The target was a DUF1877 family protein from Streptomyces: MSYHMHLRAVPAEEVPQDFEGLTTFMGTAWDALAEERAAGIATAVEKDFGLIDDFYATAAGGPDTAGGAYGLIVFGGEVVRHPEEERPPFAVLSPEGTTDAAAFLDGIAFDAFWDGAGTTFRAPFARWEEADVKKIFELHHRDLRAFYRGAADRRHAVVKAFRY

The starting design was a 72-residue minibinder: MTERQEAVLEEAKRFAKLVIENPGFTMTEMYRRIFERAEEMGLSEEFAQEVFEEAVKLLSAYVVRRVLGLPN

Computed backbone of the complex, before any changes:
Amino acid sequence: MSYHMHLRAVPAEEVPQDFEGLTTFMGTAWDALAEERAAGIATAVEKDFGLIDDFYATAAGGPDTAGGAYGLIVFGGEVVRHPEEERPPFAVLSPEGTTDAAAFLDGIAFDAFWDGAGTTFRAPFARWEEADVKKIFELHHRDLRAFYRGAADRRHAVVKAFRY
Amino acid sequence: MTERQEAVLEEAKRFAKLVIENPGFTMTEMYRRIFERAEEMGLSEEFAQEVFEEAVKLLSAYVVRRVLGLPN
Repeated sequence: MSYHMHLRAVPAEEVPQDFEGLTTFMGTAWDALAEERAAGIATAVEKDFGLIDDFYATAAGGPDTAGGAYGLIVFGGEVVRHPEEERPPFAVLSPEGTTDAAAFLDGIAFDAFWDGAGTTFRAPFARWEEADVKKIFELHHRDLRAFYRGAADRRHAVVKAFRY
Repeated sequence: MTERQEAVLEEAKRFAKLVIENPGFTMTEMYRRIFERAEEMGLSEEFAQEVFEEAVKLLSAYVVRRVLGLPN
């Protein structure tokens, strides 16, 4: 039982061009997630990816902010649709998009955001222990920042899959 | 839609929303709580399974809408 976003950094010329190719590519990589995570070429986010996208939108100054780099992290990229329209697509971020995503993440001062402008973002979670909520978002952010920095340094594309 | 089908859908929406909106609230926790709630209400395990399956469909639809930039 899982609900994950799986991210894999790959040279752009190695990205499969259709849904079936991406399914095999990402399915095989999922079996090796532990090794690929340790190597810095893959990561996964369990269930919180929608909230993480909202977090980055808030950090950027709101969902209407020009440029939209915050939107590249989680759901951004070229969409490769599932043959069944109700099933999740793949999203493929170009090396240029990967570089832009990494720069955005590097620009976030997490503690300053959390203690200041992020107060509005975290208001719905006031019933939980703040330290627990902060730890969840901080760990996701550190993981994604490290992943995207490595992918950008390698000039890789990023393939995103949503697994159930 | 029957009254049963409406109840399944309403519960599924409630639980899918918990996963979407609550940090750290996993699909494994959703499964556990669906079955606990069904037992508390005197409802069958078959009902709980239907709620879970519908909630998973709602979670899938959520991802599709977010990737496509459509309203939720």

On the target, the site ran from an aromatic patch near Phe125 and Trp128, past Lys47 and the chain's first residues, to a hydrophobic surface around Phe75 and Phe162, bordered by Asp53 and Asp54. The binder covered it mainly with the loop after its first helix and with its third helix. Every structure and outcome here was computed, and none has been checked by experiment.

## Candidate 1

After Phe52→Tyr/Leu59→Ala, the binder was predicted to hold the target far more loosely than the baseline, our starting design. In the third helix, Phe52 had rested on the target's Met1, and Leu59 on its Tyr3. The pose shifted: Tyr52 only grazed the target's Asp48 and Leu51, and Ala59 found no lasting partner. Either change could have been responsible.

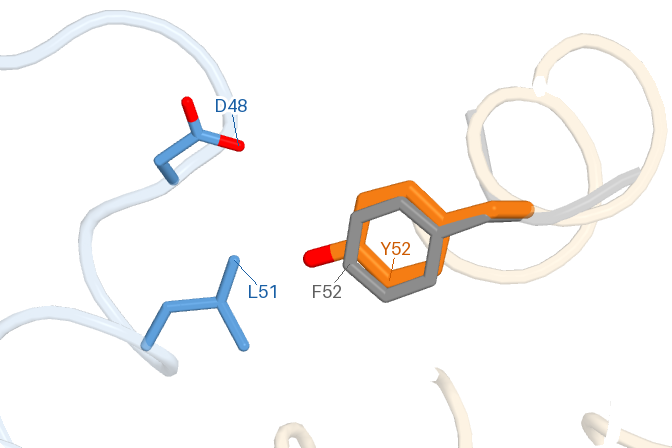
Phe52→Tyr by the target's Asp48 and Leu51, old binder overlaid on the new pose, with old side chain gray, new orange and target blue. In every panel, a dashed line is a polar contact in that particular model; the text goes by what most predictions agree on, which may be fewer bonds.

## Candidate 2

With Val19→Ala/Val67→Thr, predicted affinity fell sharply. Val19, in the first helix, had touched the target's Tyr3 and Lys47, while Val67, in the third, nestled among its Phe75, Val79, Pro89 and Phe162. No reliable pose emerged. Shrinking one hydrophobic side chain or making the other polar might each explain that.

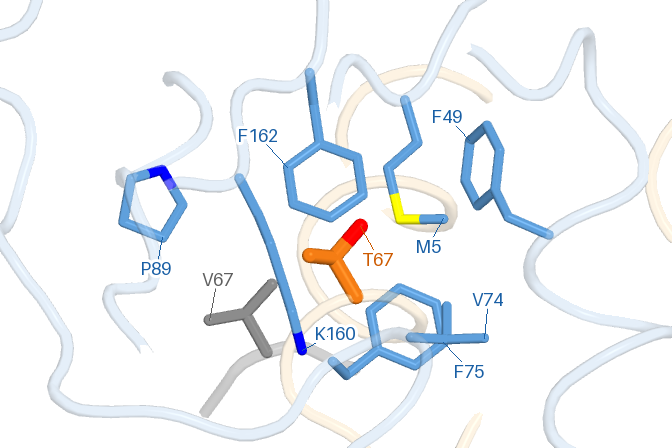
Val67→Thr, overlaid on the earlier pose, near the target's Phe75, Pro89 and Phe162.

## Candidate 3

Following Val64→Ile, modelled binding was greatly reduced. This third-helix valine had lain against the target's Arg87, and with isoleucine the binder could not be placed with confidence. Perhaps there was no room for even one more carbon.

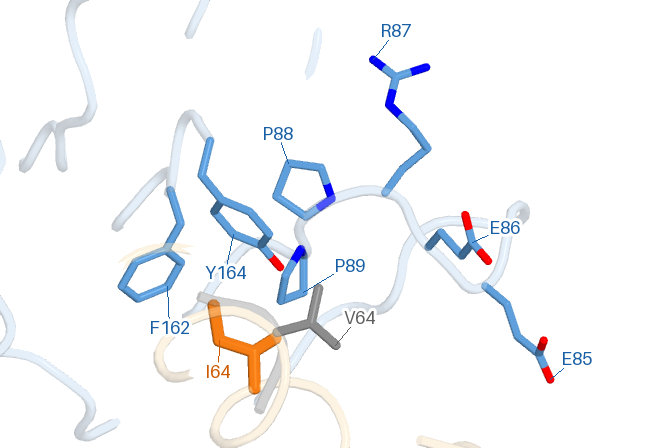
Val64→Ile beside the target's Glu86, Arg87 and Pro88.

## Candidate 4

After Asn22→Ile, the binder was expected to grip more tightly than the baseline. This loop position kept its backbone hydrogen bond to the target's Lys47 and its contact with Trp128, and now reached Pro124 too. A hydrocarbon side chain probably suited those rings better than an amide. Elsewhere, the binder's Ser60 gained a hydrogen bond to the target's Tyr3, while Val19 lost its packing. This became the baseline.

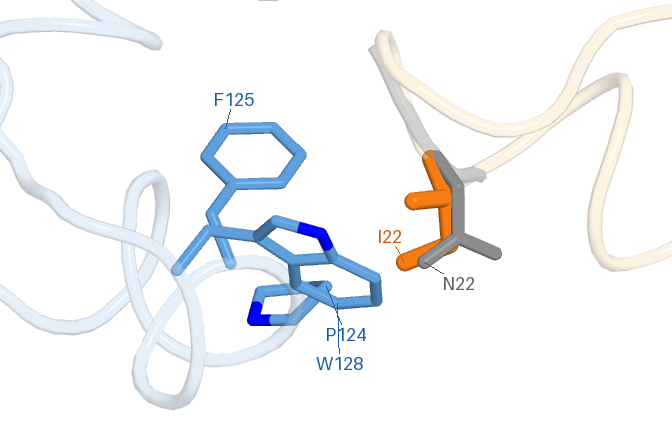
Asn22→Ile near the target's Pro124, Phe125 and Trp128.

## Candidate 5

When Pro23→Tyr/Val67→Tyr went in, computed affinity dropped steeply. The loop's Pro23 had fitted against the target's Leu51, Phe125, Ile136 and Phe137, and Val67 against its own hydrophobic cluster. The pose became uncertain; a bulky tyrosine may have overfilled either site.

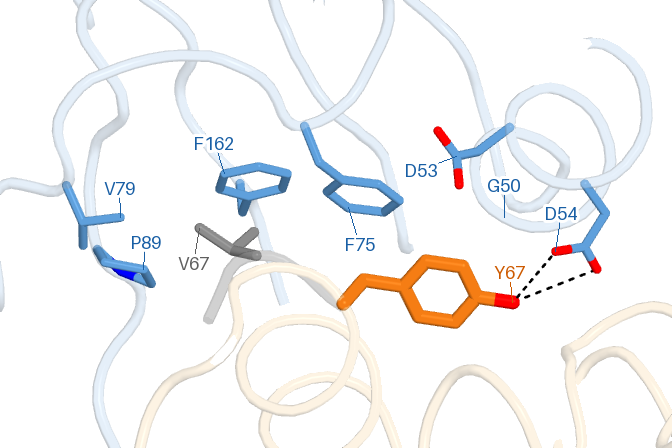
Val67→Tyr near the target's Phe75, Val79, Pro89 and Phe162.

## Candidate 6

Following Tyr62→Gln, predicted binding was much weaker. The third-helix tyrosine had merely brushed the target's Gly50, and glutamine made no consistent contact. The binder's Ser60 also let go of the target's Tyr3, but these small shifts hardly explained so large a loss.

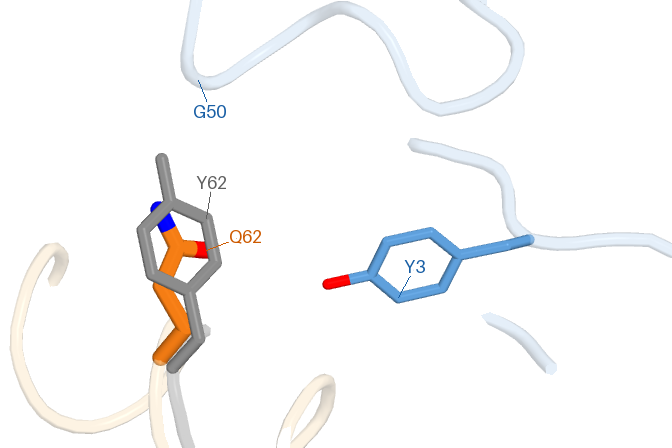
Tyr62→Gln near the target's Tyr3 and Gly50.

## Candidate 7

After Leu70→Arg, the modelled binder held on about as tightly as the baseline. In the tail, leucine had had no regular partner, whereas arginine formed a salt bridge with the target's Asp53 and lay against Gly71 and Phe75. Exposed charge pairs compete with water, which might explain the lack of gain. The baseline stayed.

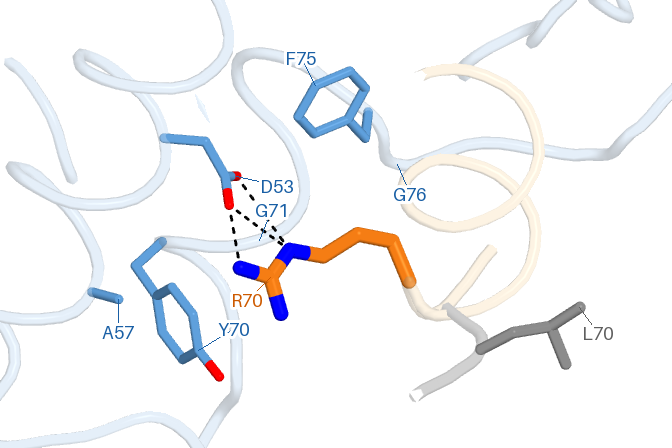
Leu70→Arg by the target's Asp53, Gly71 and Phe75, old binder overlaid on the new pose.

## Candidate 8

With Met27→Phe, predicted affinity held roughly steady. At the start of the second helix, methionine had touched the target's Ser2, Tyr3 and Tyr164. Phenylalanine kept those partners and added Lys47, so either large hydrophobic side chain apparently served. Methionine was retained.

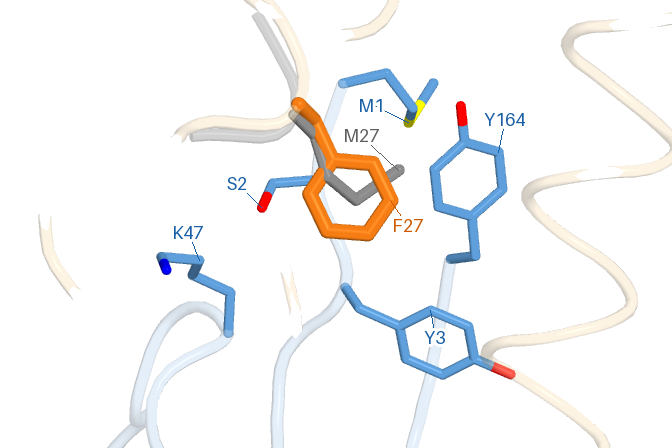
Met27→Phe among the target's Ser2, Tyr3, Lys47 and Tyr164.

## Candidate 9

Following Phe52→Tyr, this time alone, computed binding was reduced. Phenylalanine had leaned on the target's Met1 and Tyr164; tyrosine scarcely reached Met1, and the binder's Met27 lost Tyr164 as well. The added hydroxyl seemed to disturb a largely nonpolar fit.

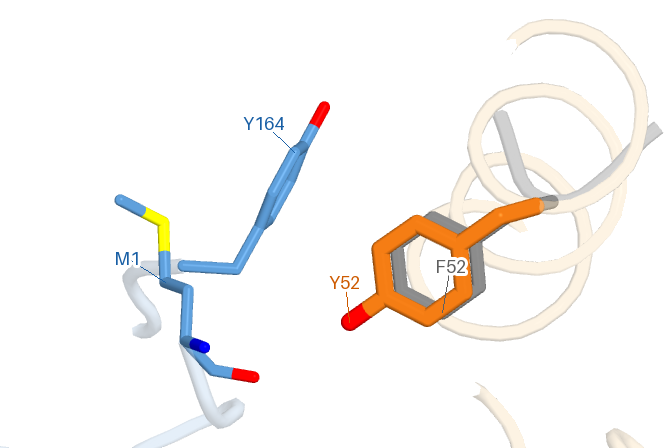
Phe52→Tyr beside the target's Met1 and Tyr164.

## Candidate 10

After Ser60→Pro/Tyr62→Ile, the binder's predicted hold was far looser than the baseline's. Ser60 had hydrogen-bonded to the target's Tyr3 and touched Pro88, while Tyr62 skimmed Gly50. No dependable pose remained. Proline lacks serine's hydroxyl and tends to bend helices, but losing the tyrosine may also have mattered.

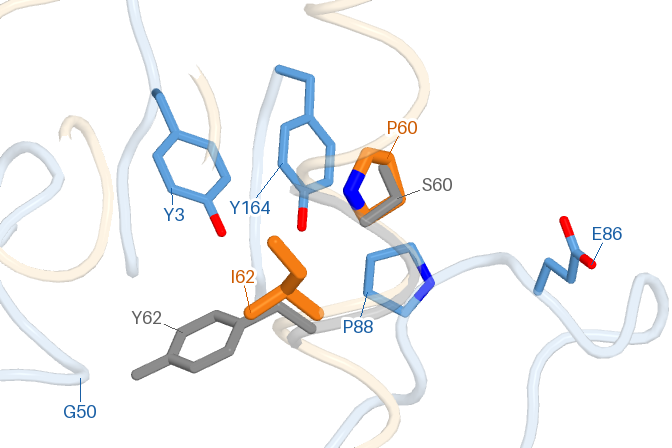
Ser60→Pro/Tyr62→Ile near the target's Tyr3, Gly50 and Pro88.

## Candidate 11

When Met27→Gln was introduced, expected affinity fell a long way. Methionine's packing against the target's Ser2, Tyr3 and Tyr164 dwindled to glancing contacts, and the binder's Ser60 traded its hydrogen bond with Tyr3 for one with the target's Glu86 backbone. Since phenylalanine had been tolerated, polarity was the likelier problem than size.

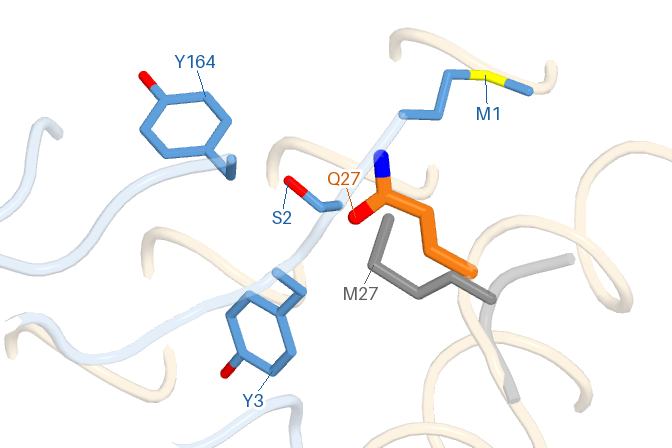
Met27→Gln near the target's Met1, Ser2, Tyr3 and Tyr164.

## Candidate 12

Following Val56→Pro, modelled binding was severely reduced. Proline still touched the target's Tyr164, as valine had. However, the binder's Val19 lost its backbone bond to the target's Lys47, and Met27 slipped off Ser2 and Tyr3. A distorted third helix could have spread the damage that far.

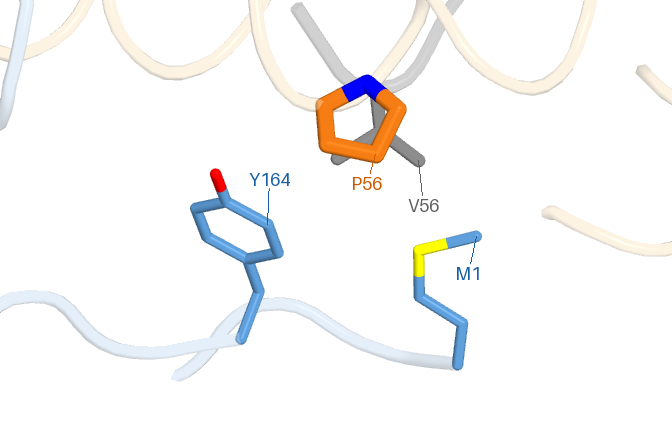
Val56→Pro beside the target's Met1 and Tyr164.

## Candidate 13

After Phe25→Asn, the binder was predicted to hold on more loosely than the baseline. This loop residue had hydrogen-bonded to the target's Lys47 through its backbone, but asparagine made only faint contact. The phenyl ring may have helped hold the loop in shape.

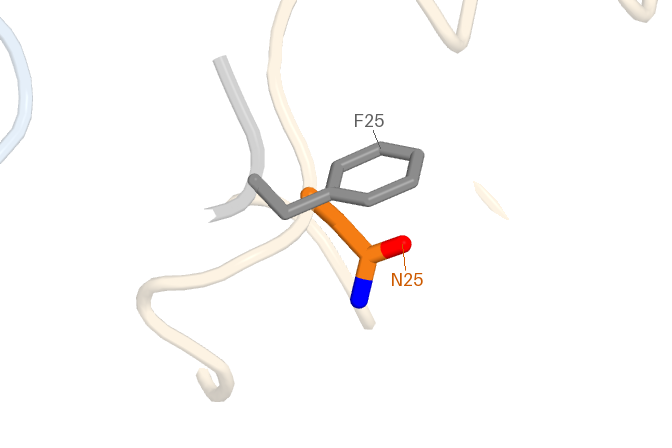
Phe25→Asn, with no target residue near enough to draw.

## Candidate 14

With Val19→Leu/Leu70→Arg, computed affinity rose. Leu19 kept valine's backbone bond to the target's Lys47 and added packing against it, while Arg70 again paired with Asp53. The binder's Gly24 and Thr28 gained hydrogen bonds to the target's Asp48 and Met1, although Val63 lost Pro88. Because Arg70 alone had made little difference, the longer leucine probably contributed, by itself or together with the arginine. Both entered the baseline.

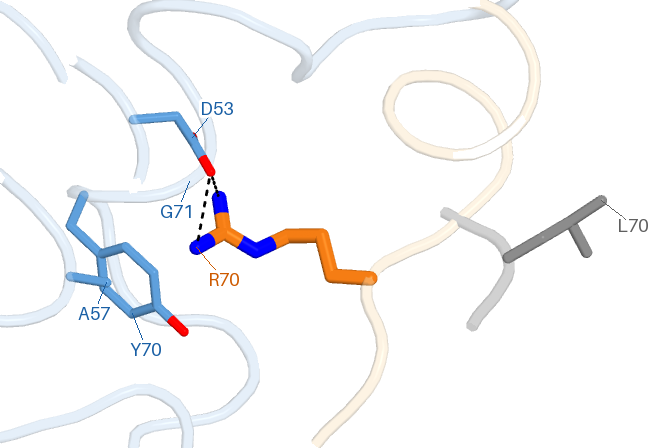
Leu70→Arg by the target's Asp53 and Gly71, old binder overlaid on the new pose.

## Candidate 15

Following Leu68→Arg, predicted binding was far weaker. At the end of the third helix, leucine had covered the target's Val79 and Arg81. Arginine gave up Val79 and brought a positive charge close to Arg81, likely adding repulsion to lost hydrophobic contact.

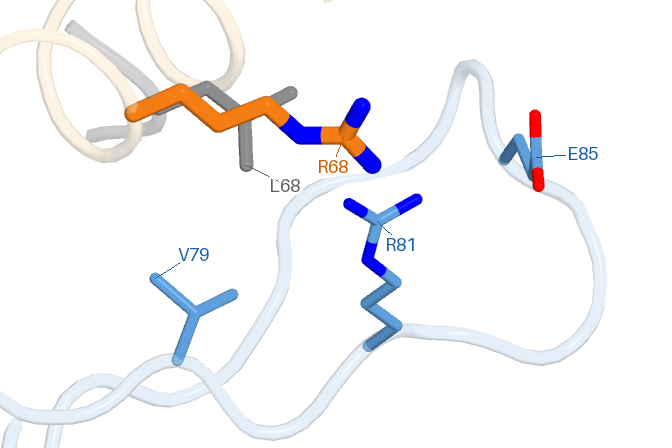
Leu68→Arg near the target's Val79, Arg81 and Glu85.

## Candidate 16

After Ile20→Leu, the modelled binder held on much more loosely than the baseline. At this first-helix position, both side chains only just reached the target's Leu51. The binder's Gly24 lost its backbone bond to the target's Asp48, hinting at a shifted loop, but the contacts left the size of the drop unexplained.

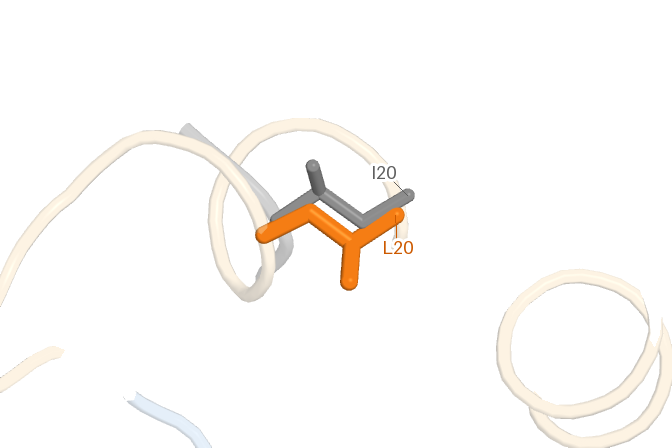
Ile20→Leu, with no target residue close enough to show.

## What the target asks of a binder

The best design was candidate 14, carrying Val19→Leu/Asn22→Ile/Leu70→Arg, with a confidently modelled interface and far stronger predicted binding than the start: MTERQEAVLEEAKRFAKLLIEIPGFTMTEMYRRIFERAEEMGLSEEFAQEVFEEAVKLLSAYVVRRVLGRPN

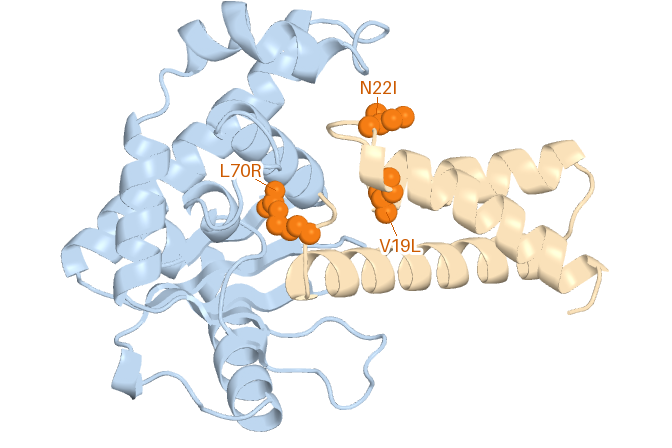
The final complex, target pale blue and binder pale orange, with changed side chains as orange spheres.

The predictions favored a binder loop that offered backbone hydrogen bonds to the target's Lys47 and Asp48, with hydrophobic side chains around it: Leu19 against Lys47, Ile22 against Trp128, and Pro23 in the patch by Phe125. Binder position 27 suited methionine or phenylalanine near the target's Tyr3, and position 52 suited phenylalanine against its Met1.

Along the third helix, the favored design placed Leu59, Ser60 and Val63 around the target's Tyr3, with compact valines at 64 and 67 and leucine at 68. Its Arg66 and Arg70 met the target's acidic edge at Asp53, though Arg70 alone brought no clear gain.

The predictions argued against proline within that helix, polar replacements at binder positions 25, 27 and 52, extra bulk at 64, and positive charge beside the target's Arg81. They also favored keeping the binder's Ile20 and Tyr62, whose light contacts understated their apparent importance.